User: The target is an XRE family transcriptional regulator, and the site is a mostly helical surface that mixes greasy side chains with charged ones. How can a nanobody cover the former while accommodating the latter?

Target: MSKIQNFIKKDIEKNPKLKEKYEQASLNLDAAVLVKDMRKDLGMTQVEFAKYVGKPQSTIGRIEAGNMNVSIGLLNEIANRAHRQVKLVLI

Starting nanobody: EVQLVESGGGLVQPGRSLTLSCAASGFTVSIFILGWYRQAPGKQRELVAAIVNDVAAYADSVKGRFTISRDNAKNSIYLQMNSLRPEDTALYYCAAFFSVYGREYWGQGTQVTVSS

Predicted starting complex, target first:
């Protein structure tokens, strides 16, 4: 775990609501980066990529902005279209 | 290419305020864990503030005095520093952390000097 991640976790450890918000925000950011990287690997704009994966551009935009709790099913649909596989790991 | 450029540093009297800015390019600030580090002469670099989405965290030494924020429209990160003390004197660095790939990007820093 990075120094900045540890810094945040230590500061909020006594506030359950902030801890929950942090964990959800971190997952939303992870999904944003993964979807954006799949799109960039294909050399596509958000509009082109949305068409390519069969989703509304607004959905791709919300995911890539880190503002969406992306379901496992949605992430899998996007990844499969981009010829990638989703694998989940508990740490 | 990811770049972070800090500005807003300077010489200020104790008790005064200063706002640091960090302009980001090559990425969207909304998808990173963002932070401000500082390094005083002869000391190790330390985190003073960090933010992810709406969750902000602060070092004990700056709580209540410093506020981290971001402006997605300007793709920028800020550090509002109030009630400045001589011990806040340091080179301040903006940072962005890419958690999926474990990468951290830094600016070159902006000097803050708090002195009479």
């Amino acid at each position: 775990m990075s120094k900045i991640q540890n810094f945040i976790k230590k500061d909020i450890e006594k506030n359950p609501k902030l801890k929950e918000k942090y964990e959800q925000a971190s997952l939303n950011l992870d999904a944003a980066v993964l979807v954006k990287d799949m799109r960039k690997d294909l050399g596509m704009t958000q509009v082109e990529f949305a068409k390519y994966v069969g989703k509304p551009q607004s959905t791709i935009g919300r995911i890539e902005a880190g503002n969406m709790n992306v379901s496992i099913g949605l992430l899998n649909e996007i990844a499969n279209r981009a010829h990638r596989q989703v694998k989940l790991v508990l740490i | 290419e990811v770049q972070l450029v800090e500005s807003g540093g300077g010489l200020v009297q104790p008790g005064r305020s200063l706002t640091l800015s960090c302009a980001a390019s090559g990425f969207t600030v909304s998808i990173f864990i963002l932070g401000w580090y500082r390094q005083a002469p002869g000391k190790q670099r330390e985190l003073v503030a960090a933010i992810v989405n709406d969750v902000a965290a602060y070092a004990d030494s700056v709580k209540g005095r410093f506020t981290i924020s971001r402006d997605n429209a300007k793709n920028s990160i800020y550090l509002q520093m109030n009630s400045l003390r001589p011990e806040d004197t340091a080179l301040y660095y903006c940072a962005a952390f890419f958690s999926v790939y474990g990468r951290e990007y830094w600016g070159q820093g902006t000097q803050v000097t708090v002195s009479s």

Advisor: Burying hydrocarbon is generally favorable, while burying a charge without a partner is costly, so each swap in the binder has to be read in its surroundings. All structures and outcomes here come from computational prediction, not measurement. Numbering runs sequentially along each chain, without an antibody scheme.

User: What happens with L34Y in CDR1 and E104D in CDR3?

Advisor: The variant ranks lower than the start, which remains the running best. Both original residues only graze target I4. The variant cannot be placed confidently on the target, so contacts do not explain the drop.

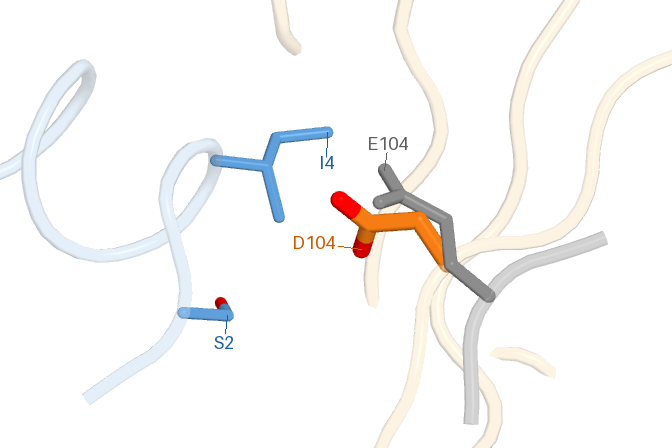
E104D near target S2 and I4, with the variant overlaid on the earlier pose, the old side chain gray, the new one orange and target residues blue. Here and below, any dashes link polar atoms that lie close in one sampled model; only those that persist from model to model count as bonds in the text.

User: And A57L in CDR2 with F98Y in CDR3?

Advisor: This scores far below the start. Binder A57 sits against target F7, I8 and D11, and F98 against target V33. The variant has no reliable pose. Leucine may crowd the space alanine fits, but the swaps cannot be judged separately.

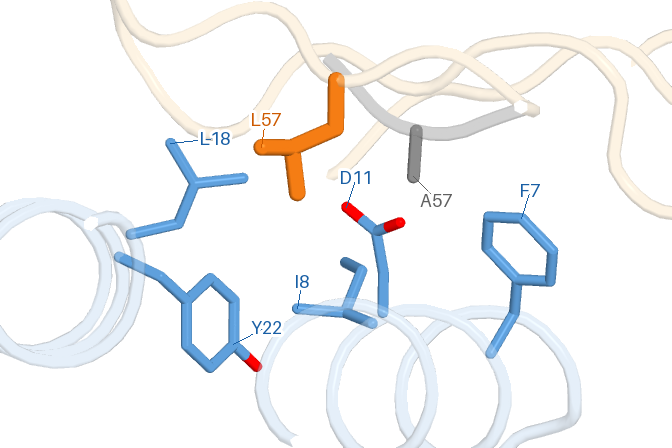
A57L among target F7, I8, D11, L18 and Y22.

User: What about S99R in CDR3?

Advisor: It ranks about level with the start and is not kept. Serine hydrogen-bonds to target D30; arginine forms a salt bridge there and also packs against and hydrogen-bonds to target S26. Packing shifts elsewhere, and the added contacts bring no clear predicted benefit.

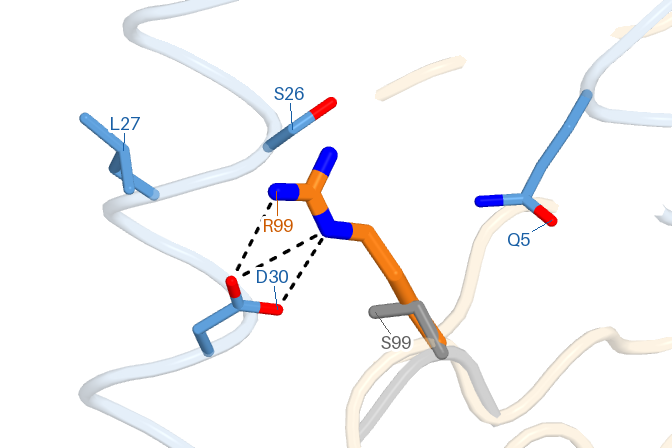
S99R near target Q5, S26, L27 and D30.

User: Suppose S99R comes with T28P in CDR1?

Advisor: The predicted effect is positive, and this becomes the running best. Proline replaces threonine's hydrogen bond to target K36 with packing, joined by binder F27, while arginine again pairs with target D30. Since S99R alone is neutral, T28P appears to make the difference, by itself or together with arginine, perhaps by stiffening CDR1.

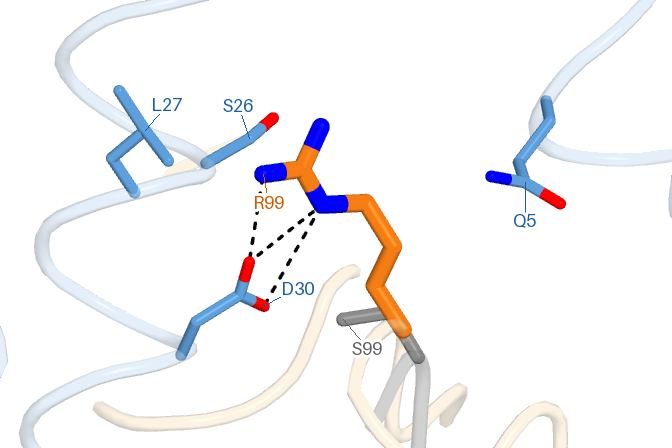
S99R with target Q5, S26, L27 and D30.

User: How do V55L in CDR2 and R103V in CDR3 fare?

Advisor: They score above the running best, and both carry forward. Binder V55 touches target L18, K21 and Y22, and leucine keeps K21 and Y22. It may fit the lysine's hydrocarbon stem and the aromatic ring better. Position 103 has no consistent target contact before or after, but its contribution cannot be excluded.

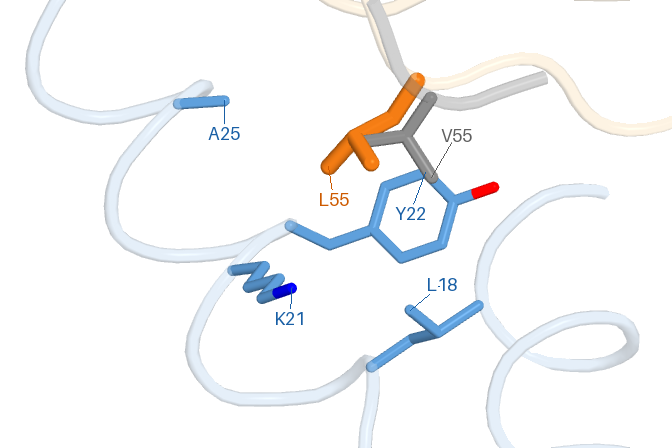
V55L beside target L18, K21, Y22 and A25.

User: What does F98M do?

Advisor: Predicted affinity is higher, making this the running best. Both side chains rest on target V33. Flexible methionine may settle around that branched residue more easily than a rigid ring, though the unchanged contact does not establish this.

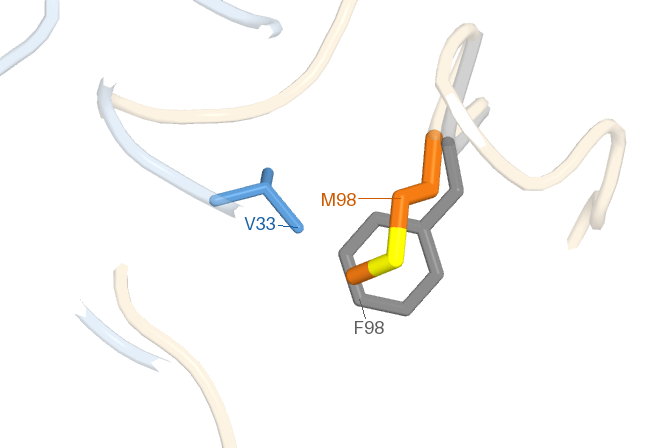
F98M beside target V33.

User: And N53Q with A57P, both in CDR2?

Advisor: The ranking is essentially unchanged, so neither stays. Asparagine only brushes target A25, G66 and N67, whereas the longer glutamine packs against A25 and N67. Proline keeps alanine's contacts with target F7 and D11 and adds Y22, while binder L47 loses target K3.

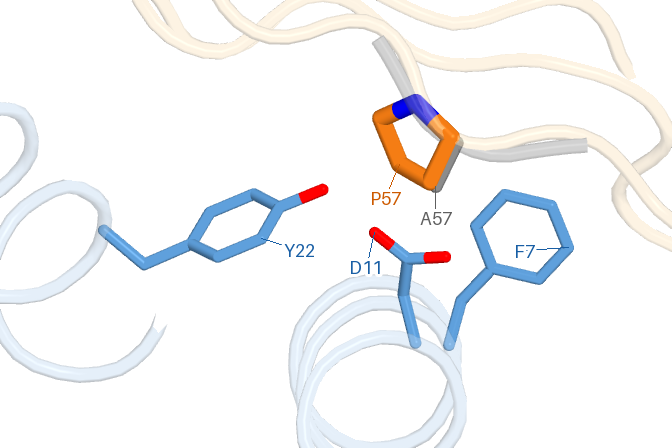
A57P near target F7, D11 and Y22.

User: What about N53Q alone?

Advisor: It scores about even with the running best and is left out. Glutamine lies against target A25 and hydrogen-bonds to the backbone of target G66. That bond may do little more than replace one with water.

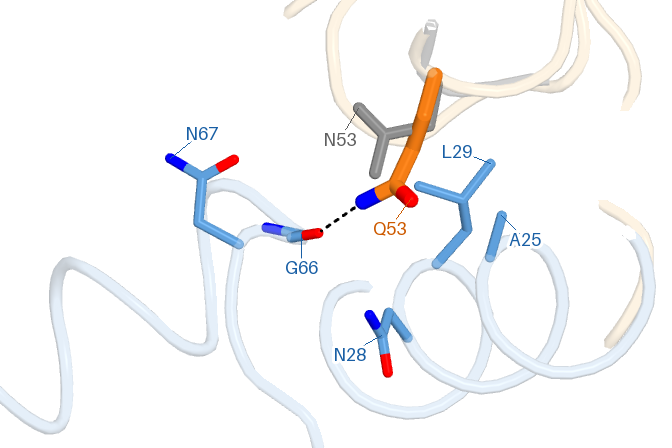
N53Q among target A25, N28, L29, G66 and N67.

User: How about V52I in CDR2 with A57P?

Advisor: The predicted effect is neutral, and the running best stands. Valine contacts target I8, Y22 and A25; isoleucine gives up I8 and reaches S26 and L29. Proline again adds target Y22. Binder L47 and Y101 lose some packing, possibly offsetting the gains.

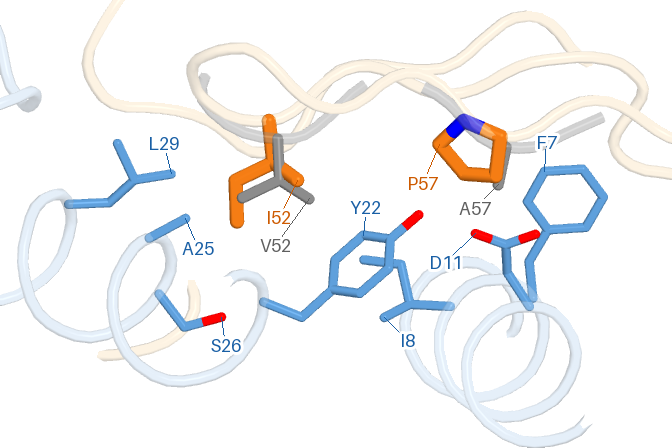
V52I and A57P with target F7, I8, D11, Y22, A25, S26 and L29.

User: What if N53Q is paired with M98F?

Advisor: That ranks lower and is dropped. Glutamine makes the same contacts as in its neutral solo variant, which points to the return of phenylalanine. The ring still touches target V33, but methionine again seems the better fit.

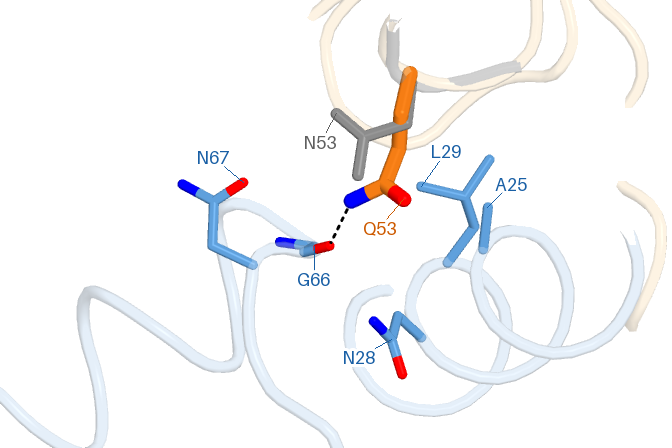
N53Q near target A25, G66 and N67.

User: And N53Q with F32A in CDR1?

Advisor: There is no clear change in rank, and neither is kept. Binder position 32 only skims target L29 with either side chain, so the ring seems to add little to the interface. Glutamine repeats its bond to the backbone of target G66.

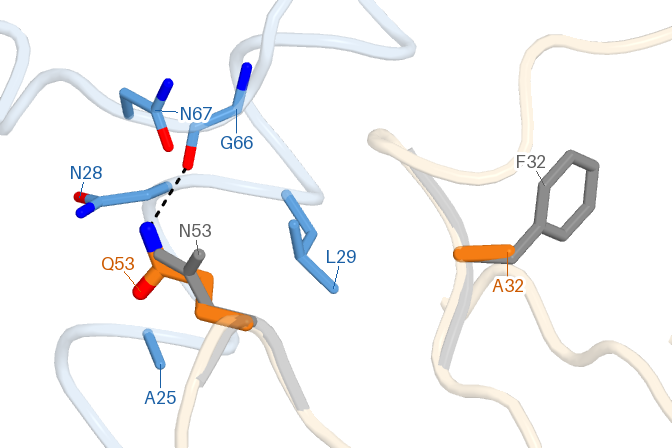
N53Q and F32A with target A25, N28, L29, G66 and N67.

User: What follows from P28S and R99S?

Advisor: Predicted affinity is lower, so the running best holds. Serine 28 hardly reaches target K36, where proline packs. Serine 99 hydrogen-bonds to target Q5 but gives up the packing on target S26 and the salt bridge to D30. Either swap could be responsible.

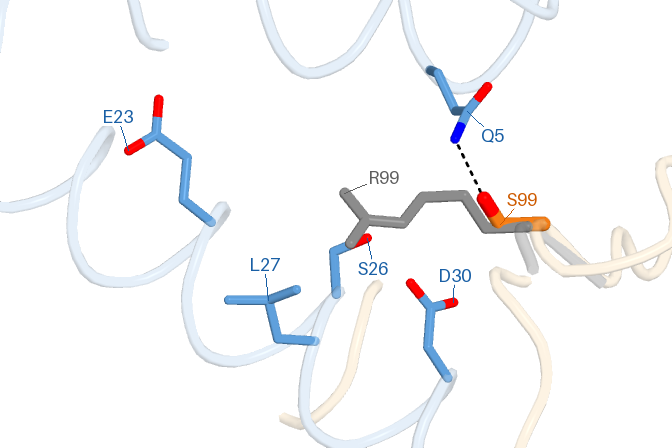
R99S near target Q5, E23, S26, L27 and D30.

User: How do Y101H and E104W in CDR3 compare?

Advisor: They score far below the running best and are discarded. Tyrosine lies across target V33, L34 and D37 and hydrogen-bonds to D37. The smaller histidine keeps that bond but packs only against V33. Tryptophan touches target I4, as glutamate does, while binder framework residues Y37 and L47 lose packing around target K3 and I4. Reduced coverage and added bulk are both plausible causes.

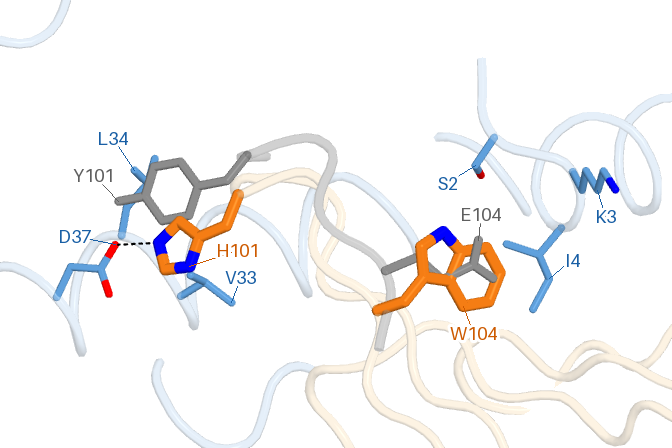
Y101H and E104W with target K3, I4, V33, L34 and D37.

User: What about S30Y in CDR1 with L55Y?

Advisor: The predicted effect is negative, and neither stays. Binder position 30 goes from glancing contacts to packing on target A65 and bonding to the backbone of E64. Tyrosine 55 leaves target K21 and Y22 for I8, D11, I12 and L18, hydrogen-bonding to D11. Binder I31 and Y37 lose packing, so the larger rings may gain contacts at the expense of the existing fit.

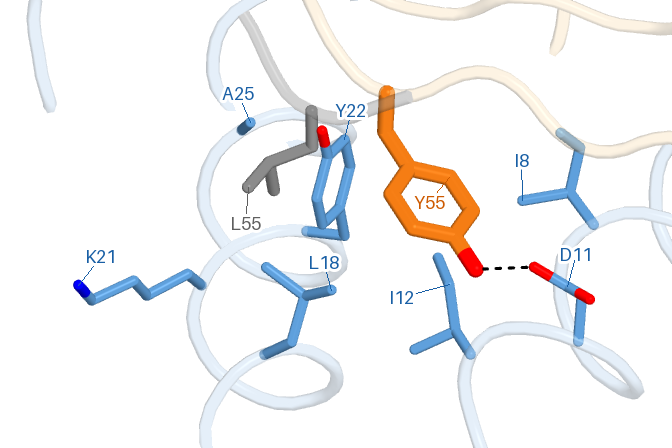
L55Y among target I8, D11, I12, L18, K21 and Y22.

User: And A57P with R99S?

Advisor: This ranks lower, leaving the running best in place. Proline adds target Y22 as before, while serine only brushes target Q5, S26 and D30. Because A57P appears in neutral variants, losing arginine and its salt bridge is the likelier cause, even though S99R does not help the starting design.

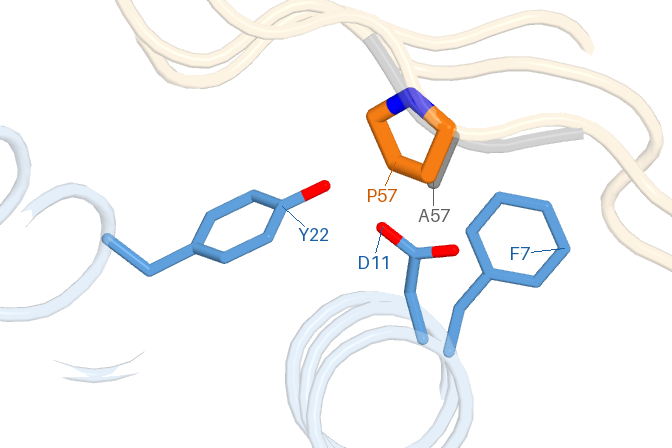
A57P beside target F7, D11 and Y22.

User: What do V52L and, in CDR3, V100K do?

Advisor: The pair scores below the running best and is set aside. Leucine trades target I8 for L29. Lysine keeps target V33 and L34 but loses valine's packing and backbone hydrogen bond with target D30. A positive charge near that acid yields no salt bridge here, though either swap may account for the drop.

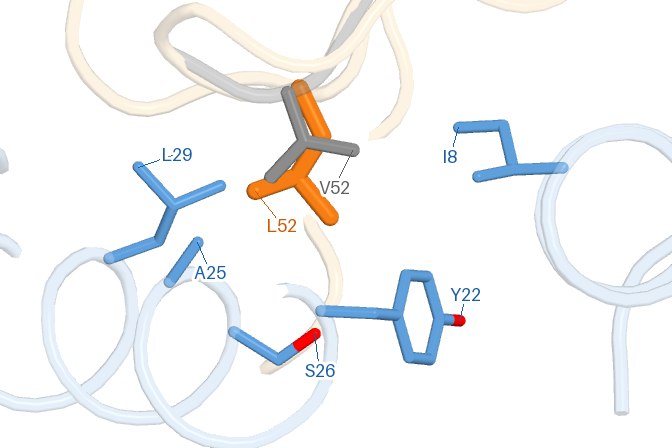
V52L among target I8, Y22, A25, S26 and L29.

User: And V52I by itself?

Advisor: It roughly ties with the running best, so valine stays. Isoleucine again exchanges target I8 for S26 and L29, and neighboring binder N53 gains hydrogen bonds to target N28 and the G66 backbone. The extra carbon seems to redistribute contacts without improving the overall fit.

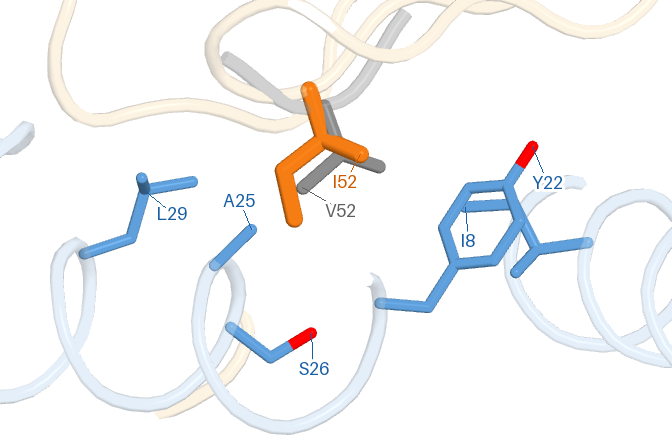
V52I with target I8, Y22, A25, S26 and L29.

User: What about Y58S in CDR2 with V100A?

Advisor: Predicted affinity is lower, and both are left out. Binder position 58 only grazes target F7 and K14 either way. Alanine retains valine's contacts with target D30, V33 and L34, including the backbone bond, although binder L47 loses target K3. The contacts explain little; the smaller side chains may bury less surface or support their loops less well.

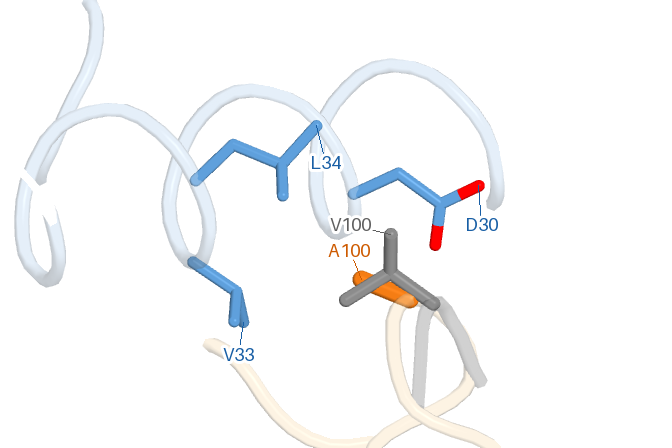
V100A beside target D30, V33 and L34.

User: How does A57R fare?

Advisor: It ranks far lower and is not kept. Arginine retains alanine's contacts with target F7 and D11, reaches L18 and Y22, and forms a salt bridge with D11. However, binder L47, V52 and A59 lose target K3, I8 and F7, respectively. A long side chain probably disrupts this close packing, which is consistent with the A57L variant and with the tolerance of compact proline.

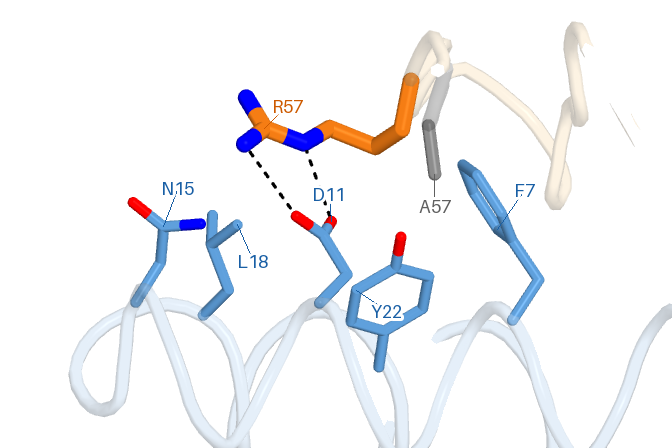
A57R among target F7, D11, N15, L18 and Y22.

User: Which design is best overall?

Advisor: The one carrying T28P, V55L, F98M, S99R and R103V. It ranks far higher than the start, and its interface is predicted with confidence.

Final nanobody: EVQLVESGGGLVQPGRSLTLSCAASGFPVSIFILGWYRQAPGKQRELVAAIVNDLAAYADSVKGRFTISRDNAKNSIYLQMNSLRPEDTALYYCAAFMRVYGVEYWGQGTQVTVSS

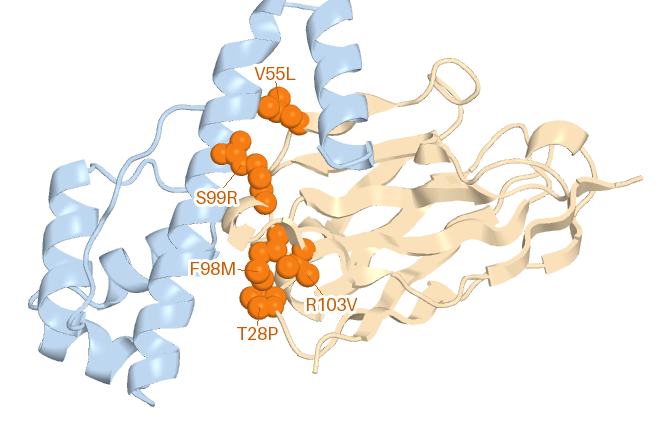
The whole final complex, with the target pale blue, the binder pale orange and side chains that differ from the start as orange spheres.

User: So what does this target want from a binder?

Advisor: The predictions favor close hydrophobic packing with polar partners alongside. Binder I33, Y37, L47, A50, A57 and A59 cover the target's K3, I4, F7 and I8 patch, and position 57 should stay compact. Medium aliphatic side chains at binder 52 and 55 suit the surface around target Y22, and proline at 28 suits target K36.

In CDR3, they favor methionine over phenylalanine at 98 against target V33, and arginine at 99 paired with target D30. Valine at 100 and tyrosine at 101 cover target V33 and L34 while bonding to target D30 and D37, respectively. The evidence for binder positions 28, 55, 100 and 101 comes from paired swaps, so it is less certain.

Avoid long side chains at 57, and be wary of large rings at 30, 55 or 104 and of shrinking 100 or 101. An added hydrogen bond or salt bridge does not by itself raise predicted affinity, especially when the surrounding packing is disturbed.